Client: The target is a bacterial ribosome-associated protein: MPPRSPIPQPVIVRAVPIELCQFLKFGGLTGTGGEAKQVISQGLVTLNGTVETQKRKKLLAGDQVTYDGKTLVVALA

The starting antibody Fv, with VH and VL each numbered sequentially, is: VH: QVQLVQSGAEVKKPGASVKVSCKASGYTFTDHDLNWMRQAPGQGLEWMGWIDPSNGEKTYADKFQGRVTFTLDTSISTAYMELSRLRSDDTAVYYCARESEEETLSGIIDIWGQGTLVTVSS VL: DVVMTQSPLSLPVTLGQPASISCRSSQSLILIEDLTFLHWYLQKPGQSPQLLIYEVSNRYSGVPDRFSGSGSGTDFTLKISRVEAEDVGVYYCMQNLQDPRTFGQGTKLEIK

Co-folded model of the target and the binder:
Amino acid sequence: MPPRSPIPQPVIVRAVPIELCQFLKFGGLTGTGGEAKQVISQGLVTLNGTVETQKRKKLLAGDQVTYDGKTLVVALA
Amino acid sequence: QVQLVQSGAEVKKPGASVKVSCKASGYTFTDHDLNWMRQAPGQGLEWMGWIDPSNGEKTYADKFQGRVTFTLDTSISTAYMELSRLRSDDTAVYYCARESEEETLSGIIDIWGQGTLVTVSS
Amino acid sequence: DVVMTQSPLSLPVTLGQPASISCRSSQSLILIEDLTFLHWYLQKPGQSPQLLIYEVSNRYSGVPDRFSGSGSGTDFTLKISRVEAEDVGVYYCMQNLQDPRTFGQGTKLEIK
Repeated sequence: MPPRSPIPQPVIVRAVPIELCQFLKFGGLTGTGGEAKQVISQGLVTLNGTVETQKRKKLLAGDQVTYDGKTLVVALA
Repeated sequence: QVQLVQSGAEVKKPGASVKVSCKASGYTFTDHDLNWMRQAPGQGLEWMGWIDPSNGEKTYADKFQGRVTFTLDTSISTAYMELSRLRSDDTAVYYCARESEEETLSGIIDIWGQGTLVTVSS
Repeated sequence: DVVMTQSPLSLPVTLGQPASISCRSSQSLILIEDLTFLHWYLQKPGQSPQLLIYEVSNRYSGVPDRFSGSGSGTDFTLKISRVEAEDVGVYYCMQNLQDPRTFGQGTKLEIK
């Protein structure tokens, strides 16, 4: 059976741009900012389907971030 | 325990360059971003940018883009800030400062170097 | 750029009395829910800045409990319940939500 596609979950932010490492921490994909920076540098995070290793990559509304089988989308309030 | 020690004061003429060093001790140099700030005499603090010692990722504030360069020597746990084409209004104390990666302080500037006075005069 | 505006810029205080410093940002510093990217630093005479309060209201390690921070969105306050001689210096608010990271102009606290 083919794997199920993850359903992106919106994370409401009050400002963009937001840094990728901030989004991982505050969106709940990692417990700490240090963990976020580690997993990004290790190539474990994708941005819009592409591996991203720049921890302060700036995200805009609509950007999708995947880590550990979970996908979040930046949603500007 | 955690320390950032900067190079000594410099006197420069307009048009010259200056390179300020920042040596880290008491923590793993590559685990923490460094920020650079400056403070003109009698004035407030101005952010110049940051650098990640683990991979060289960096940002320069727009005001300094084209004149400032951040570099590293990770073998001696040292960061450098070079400012070129100096003018008299670049006279300031220059600081390096560490961003914490500790759980509750992640992303927060927690430790500052002692500052380096750069004086630009004819 | 996010403009950080402090008041007052000069704050003479009698030893043992309270002090209050205001900081306003030109835009909201809230990222998610009530997580707010506003911090306070103290620069004592002849020293480099030191972290005092992070994320509005959290005291950095070793900071006495007479220091407290409060506020929301764009309007923030640092309070000292009883000013001591060692509290003399320049207080800066700082935001790190948006690049460039920016500081307030500073508030010079002096004992009168």

Consultant: The structures and binding outcomes discussed here are all computed estimates, untested by experiment.

Client: The first mutant has histidine in place of VH Asn55, which only grazes target Thr53. Is it predicted to hold the target more tightly?

Consultant: Seemingly not; its modeled grip loosens. No reliable pose emerges, so contacts cannot explain why. The starting design remains the template, the best design so far, on which each mutant is built and against which it is judged.

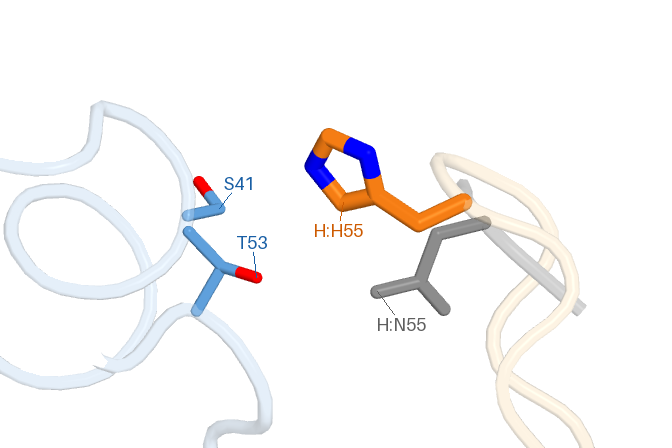
Histidine in place of VH Asn55, with the old side chain gray, the new one orange, and target Ser41 and Thr53 blue. These views use one predicted model apiece and draw its polar contacts as dashes; the discussion ignores those that don't recur across predictions.

Client: Take glutamine in place of VL Ile30, which rests against target Arg14. Is this predicted to be the better binder?

Consultant: No, predicted worse. Glutamine still lies against Arg14 and adds a hydrogen bond to it, while VL Leu31 gains contact with target Val13 and VL Arg101 forms a salt bridge with target Glu19. The new polar contacts may not repay the cost of shedding water.

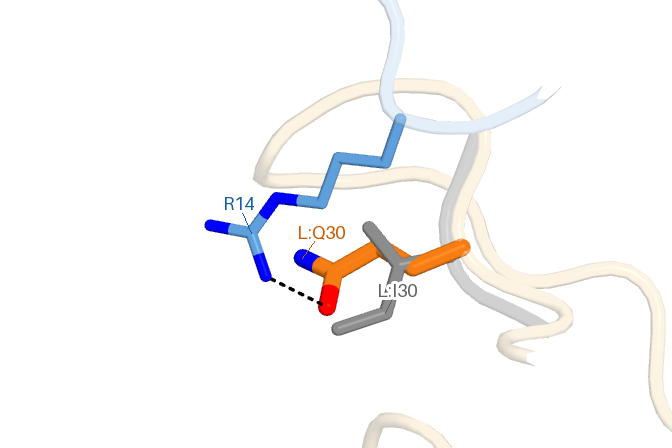
Glutamine in place of VL Ile30, with target Arg14.

Client: Consider tyrosines in place of VL Leu31 and VL Leu35. Both leucines touch target Phe26; Leu31 also meets target Ile18 and Gln22 and pairs backbone to backbone with target Arg14. Does predicted binding retain, exceed or fall short of the template's level?

Consultant: It falls short, and the pose is uncertain. The target's nonpolar patch may have trouble accommodating larger, hydroxyl-bearing rings, though neither substitution can be blamed alone.

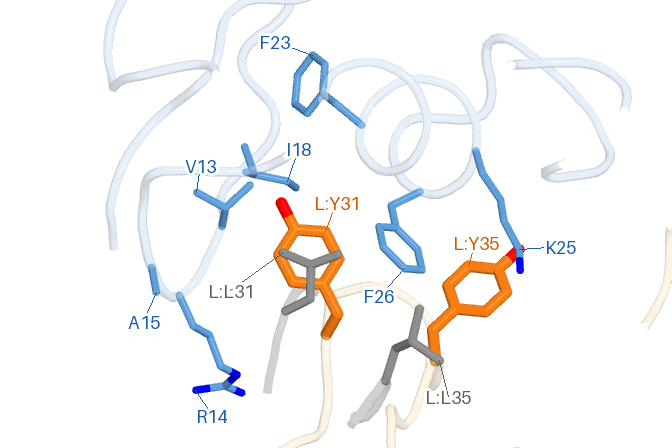
Tyrosines in place of VL Leu31 and Leu35, with target residues including Arg14, Ile18 and Phe26.

Client: Next come aspartate in place of VH Glu57 and lysine in place of VL Gln98. Glu57 touches target Gln54 and hydrogen-bonds to the backbone of target Lys55 and Arg56; Gln98 skims target Ala15, Val16 and Pro17. Does the modeled grip tighten?

Consultant: Seemingly not; it loosens greatly, with no trustworthy pose. Aspartate may be too short to reach that backbone, and lysine may be unwelcome at a site already rich in positive charge.

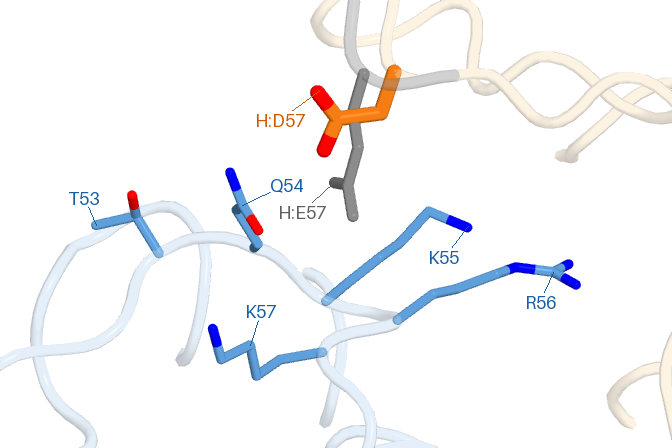
Aspartate in place of VH Glu57, with target residues including Gln54, Lys55 and Arg56.

Client: What about glycine in place of VH Asn55, which brushes target Thr53, plus aspartate in place of VH Glu101, which lies against target Lys37 in a salt bridge? Is better binding predicted?

Consultant: Yes, predicted better, and both substitutions enter the template. Gly55 has no stable target contact, and Asp101 only skims target Gly33, Gly34 and Lys37. Target Lys55 gains a hydrogen bond with VH Ser54 but loses its salt bridge with VH Asp33, while VL Leu97 settles against target Ala15. Glycine's flexibility might let its loop sit better, but the two effects cannot be separated.

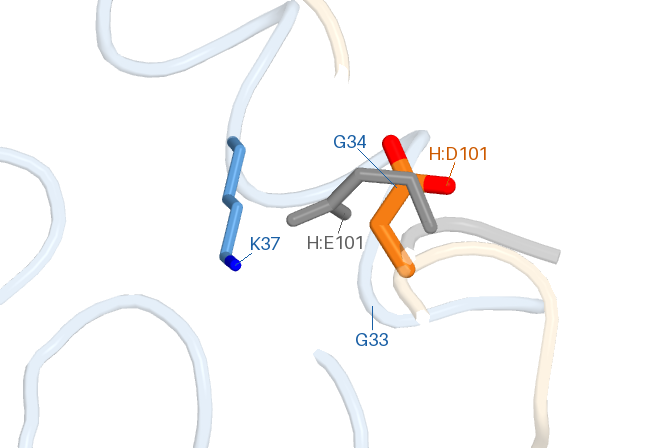
Aspartate in place of VH Glu101, with target Gly33, Gly34 and Lys37.

Client: Now take phenylalanine in place of VH Ser54, that partner of target Lys55, and isoleucine in place of VL Leu31, which contacts target Arg14, Ile18 and Phe26. Does this mutant match, exceed or trail the template in predicted binding?

Consultant: It trails. Phe54 touches target Ser41 but cannot supply serine's hydrogen bond. Ile31 keeps the Arg14 backbone bond and the Ile18 contact, yet loses Phe26. The bridge from VH Asp33 to target Lys55 returns, but VL Ile30 leaves target Arg14 and VL Leu97 leaves target Ala15, so poorer packing plausibly contributes.

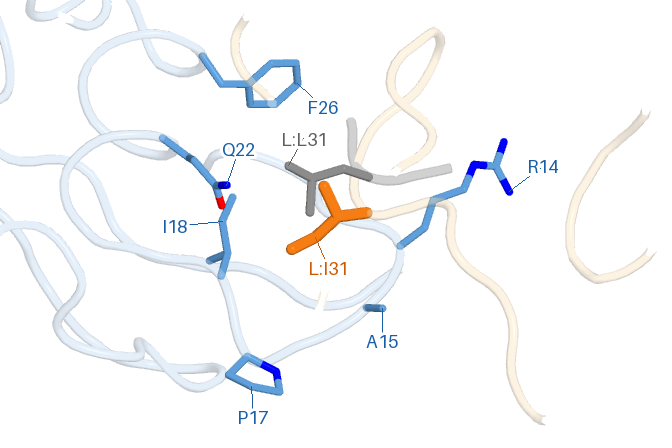
Isoleucine in place of VL Leu31, with target residues including Arg14, Ile18 and Phe26.

Client: VL Arg101 sits near another positive residue, target Arg56. With tyrosine in place of Arg101, is a tighter hold expected?

Consultant: Seemingly yes; the predicted hold tightens, and tyrosine joins the template. It hydrogen-bonds to target Arg56, while VL Gln98 gains a hydrogen bond to the backbone of target Val16. The likely benefit is that a neutral polar partner replaces a repelling charge.

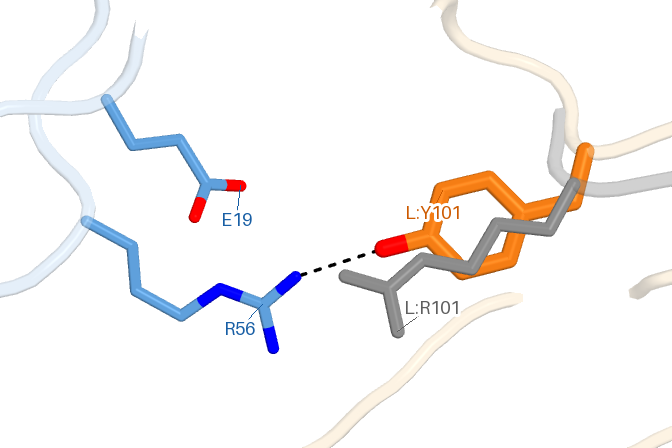
Tyrosine in place of VL Arg101, with target Glu19 and Arg56.

Client: Another mutant has leucine in place of VH Pro53 and valine in place of VH Asp110. Neither original residue touches the target consistently. Is it predicted to bind better?

Consultant: No, predicted far worse. There is no dependable pose, so contacts offer no explanation. One or both original residues may help shape the binding loops.

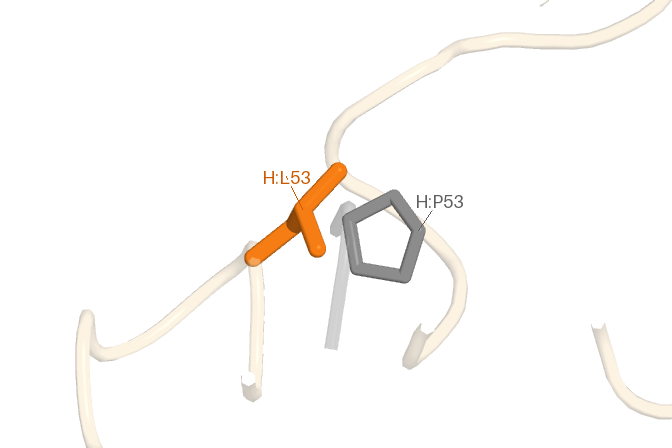
Leucine in place of VH Pro53, with no target residue near enough to draw.

Client: Consider aspartate in place of VH Glu57 with leucine in place of VL Ile30. Glu57 lies against target Gln54 and Arg56 and bonds to the backbone of target Lys55 and Arg56; Ile30 touches target Arg14. Is the template's predicted binding retained, exceeded or missed?

Consultant: Missed by a wide margin. Leu30 still touches Arg14, but Asp57 keeps only the Gln54 contact. Aspartate has the same charge with one less carbon, which suggests that reach matters, although the leucine may share the blame.

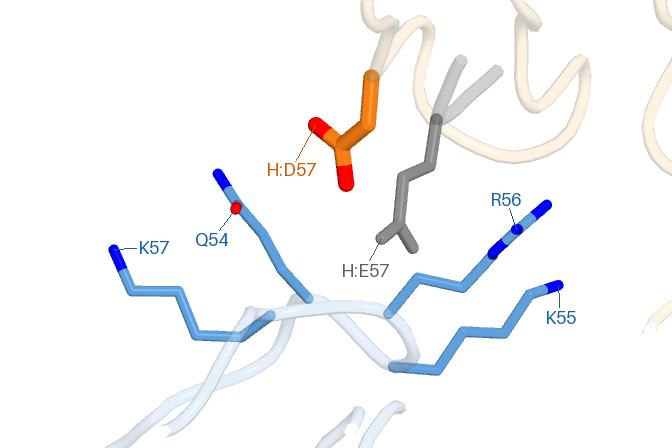
Aspartate in place of VH Glu57, with target Gln54, Lys55, Arg56 and Lys57.

Client: Target Arg56 rests against VH Trp50 and hydrogen-bonds to VL Tyr101. With leucine in place of Trp50 and phenylalanine in place of Tyr101, does the computed grip tighten?

Consultant: Seemingly not; it slackens. Leu50 still meets Arg56, but Phe101, lacking the hydroxyl, hardly reaches it. VH Glu57 loses its bonds to the target backbone, and target Lys55 trades VH Ser54 for VH Asp33. Trimming the side chains around Arg56 probably unsettles the neighboring hydrogen bonds.

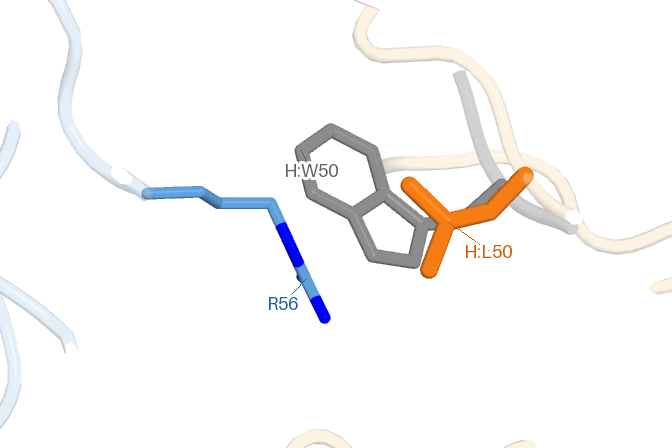
Leucine in place of VH Trp50, with target Arg56.

Client: Take phenylalanine in place of VL Leu31, which meets target Arg14, Ile18 and Phe26, and leucine in place of VL Asp99, which forms a salt bridge with target Lys58. Is this the better binder in the predictions?

Consultant: No, predicted much worse, and its placement is unresolved. Leucine cannot form that salt bridge, and an aromatic ring may crowd the space Leu31 fills. Either could contribute.

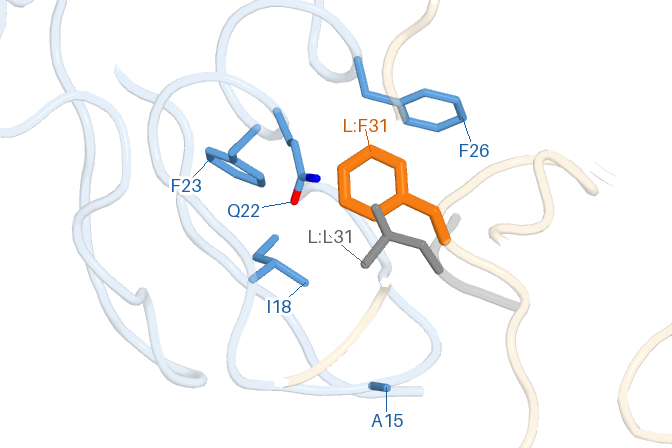
Phenylalanine in place of VL Leu31, with target residues including Ile18, Gln22 and Phe26.

Client: What about glutamine in place of that same VL Leu31, with serine in place of VH Asp33, a salt-bridge partner of target Arg56? Is a firmer hold predicted?

Consultant: Seemingly not; the modeled hold weakens sharply. Ser33 offers Arg56 only a hydrogen bond. Gln31 touches target Ile18 and Phe26 and bonds to the backbone of target Arg14 and Ala15, but the backbone-to-backbone pairing is gone. VH Glu57 also stops resting against Arg56, and VL Gln98 loses its bond to target Val16. Removing a charge pair and putting an amide on a nonpolar patch may both be costly.

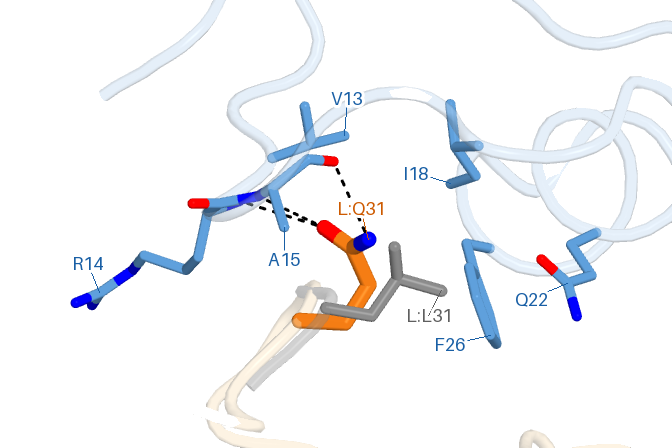
Glutamine in place of VL Leu31, with target residues including Arg14, Ala15, Ile18 and Phe26.

Client: Suppose the only substitution is tyrosine in place of VH Trp50, which lies against target Arg56. Does predicted binding equal, exceed or fall short of the template's?

Consultant: It falls short. Tyrosine keeps the Arg56 contact and VL Ile32 picks up target Val13, but VH Glu57 loses its packing against Arg56 and its bonds to the target backbone. Those bonds also vanish in the mutant carrying VH Leu50, so tryptophan's broad ring may hold this region in position.

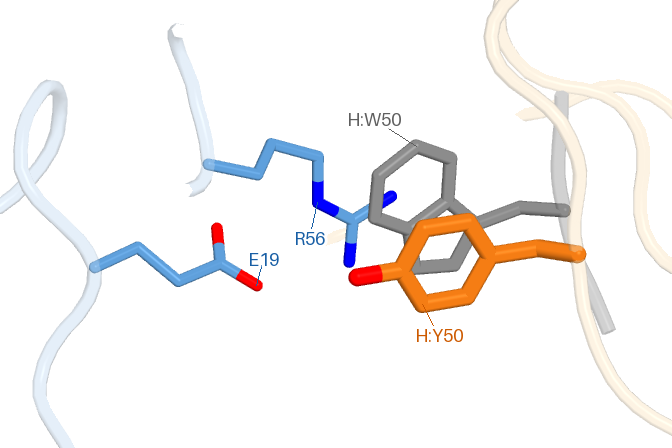
Tyrosine in place of VH Trp50, with target Glu19 and Arg56.

Client: Next are valine in place of VL Ile30, which touches target Arg14, and threonine in place of VL Asp99, which pairs with target Lys58. Does the modeled antibody hold on more tightly?

Consultant: Seemingly not; its predicted grip is far looser. Val30 still touches Arg14, while Thr99 replaces the salt bridge with a hydrogen bond. VL Leu97 and Gln98 lose their contacts with target Ala15 and Val16, and target Lys55 again trades VH Ser54 for VH Asp33. The charge on Asp99 may anchor its loop, though this mutant does not isolate it.

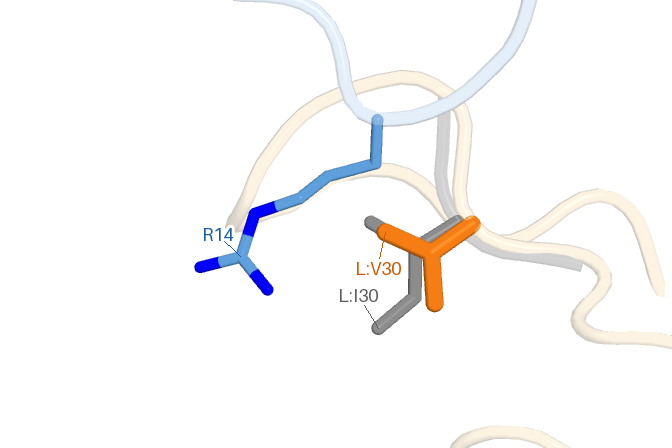
Valine in place of VL Ile30, with target Arg14.

Client: Consider leucine in place of VL Ile30, beside target Arg14, and glutamate in place of VL Ile32, which rests on target Phe26. Is better binding expected?

Consultant: No, predicted far worse, with no convincing pose. A carboxylate is probably a poor partner for that nonpolar ring. However, both mutants carrying VL Leu30 fare badly, so the leucine may matter too.

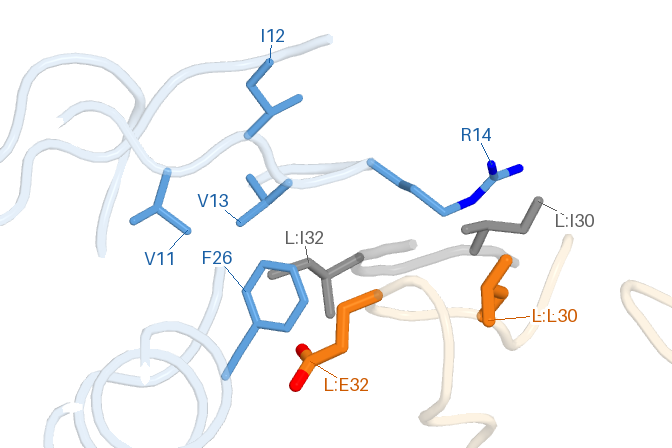
Glutamate in place of VL Ile32 and leucine in place of VL Ile30, with target residues including Val13, Arg14 and Phe26.

Client: Now take aspartate in place of VH Ser106 and asparagine in place of VH Gly107. Neither original residue has a lasting target contact. Does predicted binding match, exceed or trail the template's?

Consultant: It exceeds it, and both substitutions enter the template. Asn107 hydrogen-bonds to target Glu19, while Asp106 has no steady partner on the target. VH Glu102 now rests against target Lys37, and VH Leu105 gains contact with target Cys21 and a backbone hydrogen bond to target Gln22. The pair may seat this loop, CDR-H3, more snugly, with benefits beyond the substituted positions.

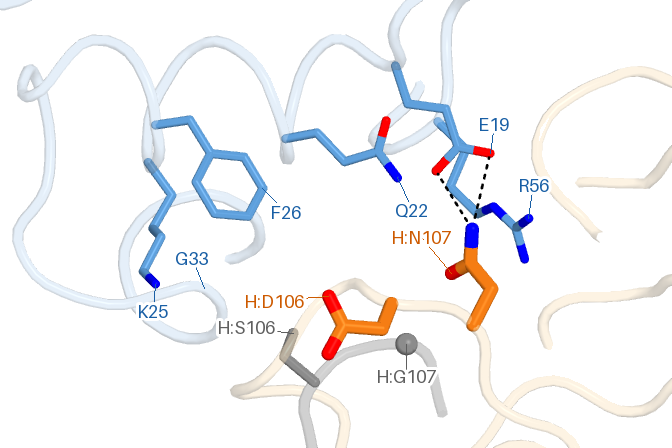
Asparagine in place of VH Gly107 and aspartate in place of VH Ser106, with target residues including Glu19, Gln22 and Lys25.

Client: VL Leu97 sits against target Ala15. With tryptophan in place of Leu97, is the grip predicted to tighten?

Consultant: Seemingly not; the computed grip loosens greatly. Tryptophan still touches Ala15. VH Glu103 comes to rest on target Thr32, and VH Asp106 engages target Lys25 and the backbone of target Gly33. However, VH Glu57, Glu102 and Leu105 lose their packing against target Arg56, Lys37 and Cys21, respectively. The bulky ring may shift the whole antibody, costing more than the new contacts return.

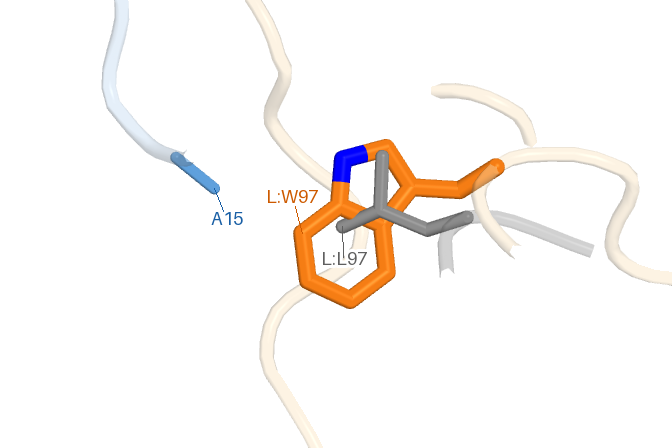
Tryptophan in place of VL Leu97, with target Ala15.

Client: What about proline in place of VH Asp52 and arginine in place of VH Leu105? Asp52 forms a salt bridge with target Lys55, and Leu105 nestles among target Cys21, Gln22, Lys25, Gly33 and Lys37. Is this predicted to bind better?

Consultant: No, predicted far worse. Neither new residue keeps a stable target contact. VH Ser54 and Glu57 lose their hydrogen bonds to target Lys55, and gains such as a salt bridge between VH Asp101 and target Lys37 do not compensate. Proline removes a matching charge, and arginine is probably repelled by the lysines around leucine's niche.

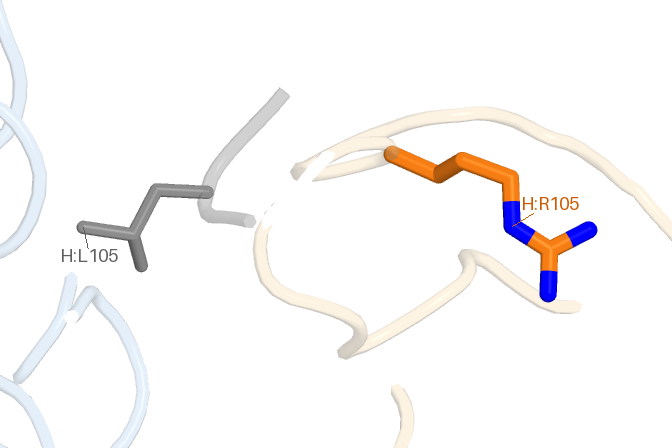
Arginine in place of VH Leu105, with the old binder laid onto the new pose and no target residue near enough to draw.

Client: Which design ranks best overall?

Consultant: The template carrying VH Gly55, Asp101, Asp106 and Asn107 with VL Tyr101, which is predicted to bind far better than the start and has a confidently modeled interface. Its sequence is: VH: QVQLVQSGAEVKKPGASVKVSCKASGYTFTDHDLNWMRQAPGQGLEWMGWIDPSGGEKTYADKFQGRVTFTLDTSISTAYMELSRLRSDDTAVYYCARESDEETLDNIIDIWGQGTLVTVSS VL: DVVMTQSPLSLPVTLGQPASISCRSSQSLILIEDLTFLHWYLQKPGQSPQLLIYEVSNRYSGVPDRFSGSGSGTDFTLKISRVEAEDVGVYYCMQNLQDPYTFGQGTKLEIK

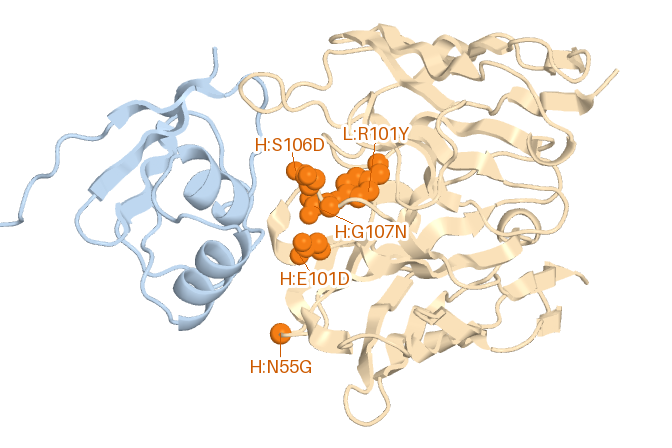
The whole final complex, with the target pale blue, the binder pale orange and side chains that differ from the start as orange spheres.

Client: What does this target want from a binder?

Consultant: The predictions favor acidic side chains facing its basic ones: VH Asp33 and Glu99 at target Arg56, VH Asp52 and Glu102 at target Lys55, and VL Asp99 at target Lys58. Around Arg56, they favor the broad ring of VH Trp50, the neutral hydroxyl of VL Tyr101, and VH Glu57, long enough to reach the target backbone.

They also favor well-fitted aliphatic side chains: VL Ile30, Leu31, Ile32 and Leu35 across target Arg14, Ile18 and Phe26, VL Leu97 on target Ala15, and VH Leu105 by target Cys21. VH Asn107 supplies an amide for target Glu19, though its benefit is seen only together with VH Asp106, just as VH Gly55 and Asp101 are supported only as a pair.

They argue against positive charge near the target's basic residues, bulky or polar replacements at those aliphatic positions, and shortening VH Glu57 or neutralizing the acids that pair with the target, though much of that evidence comes from paired substitutions. Keeping or adding a contact is not enough if the surrounding fit suffers.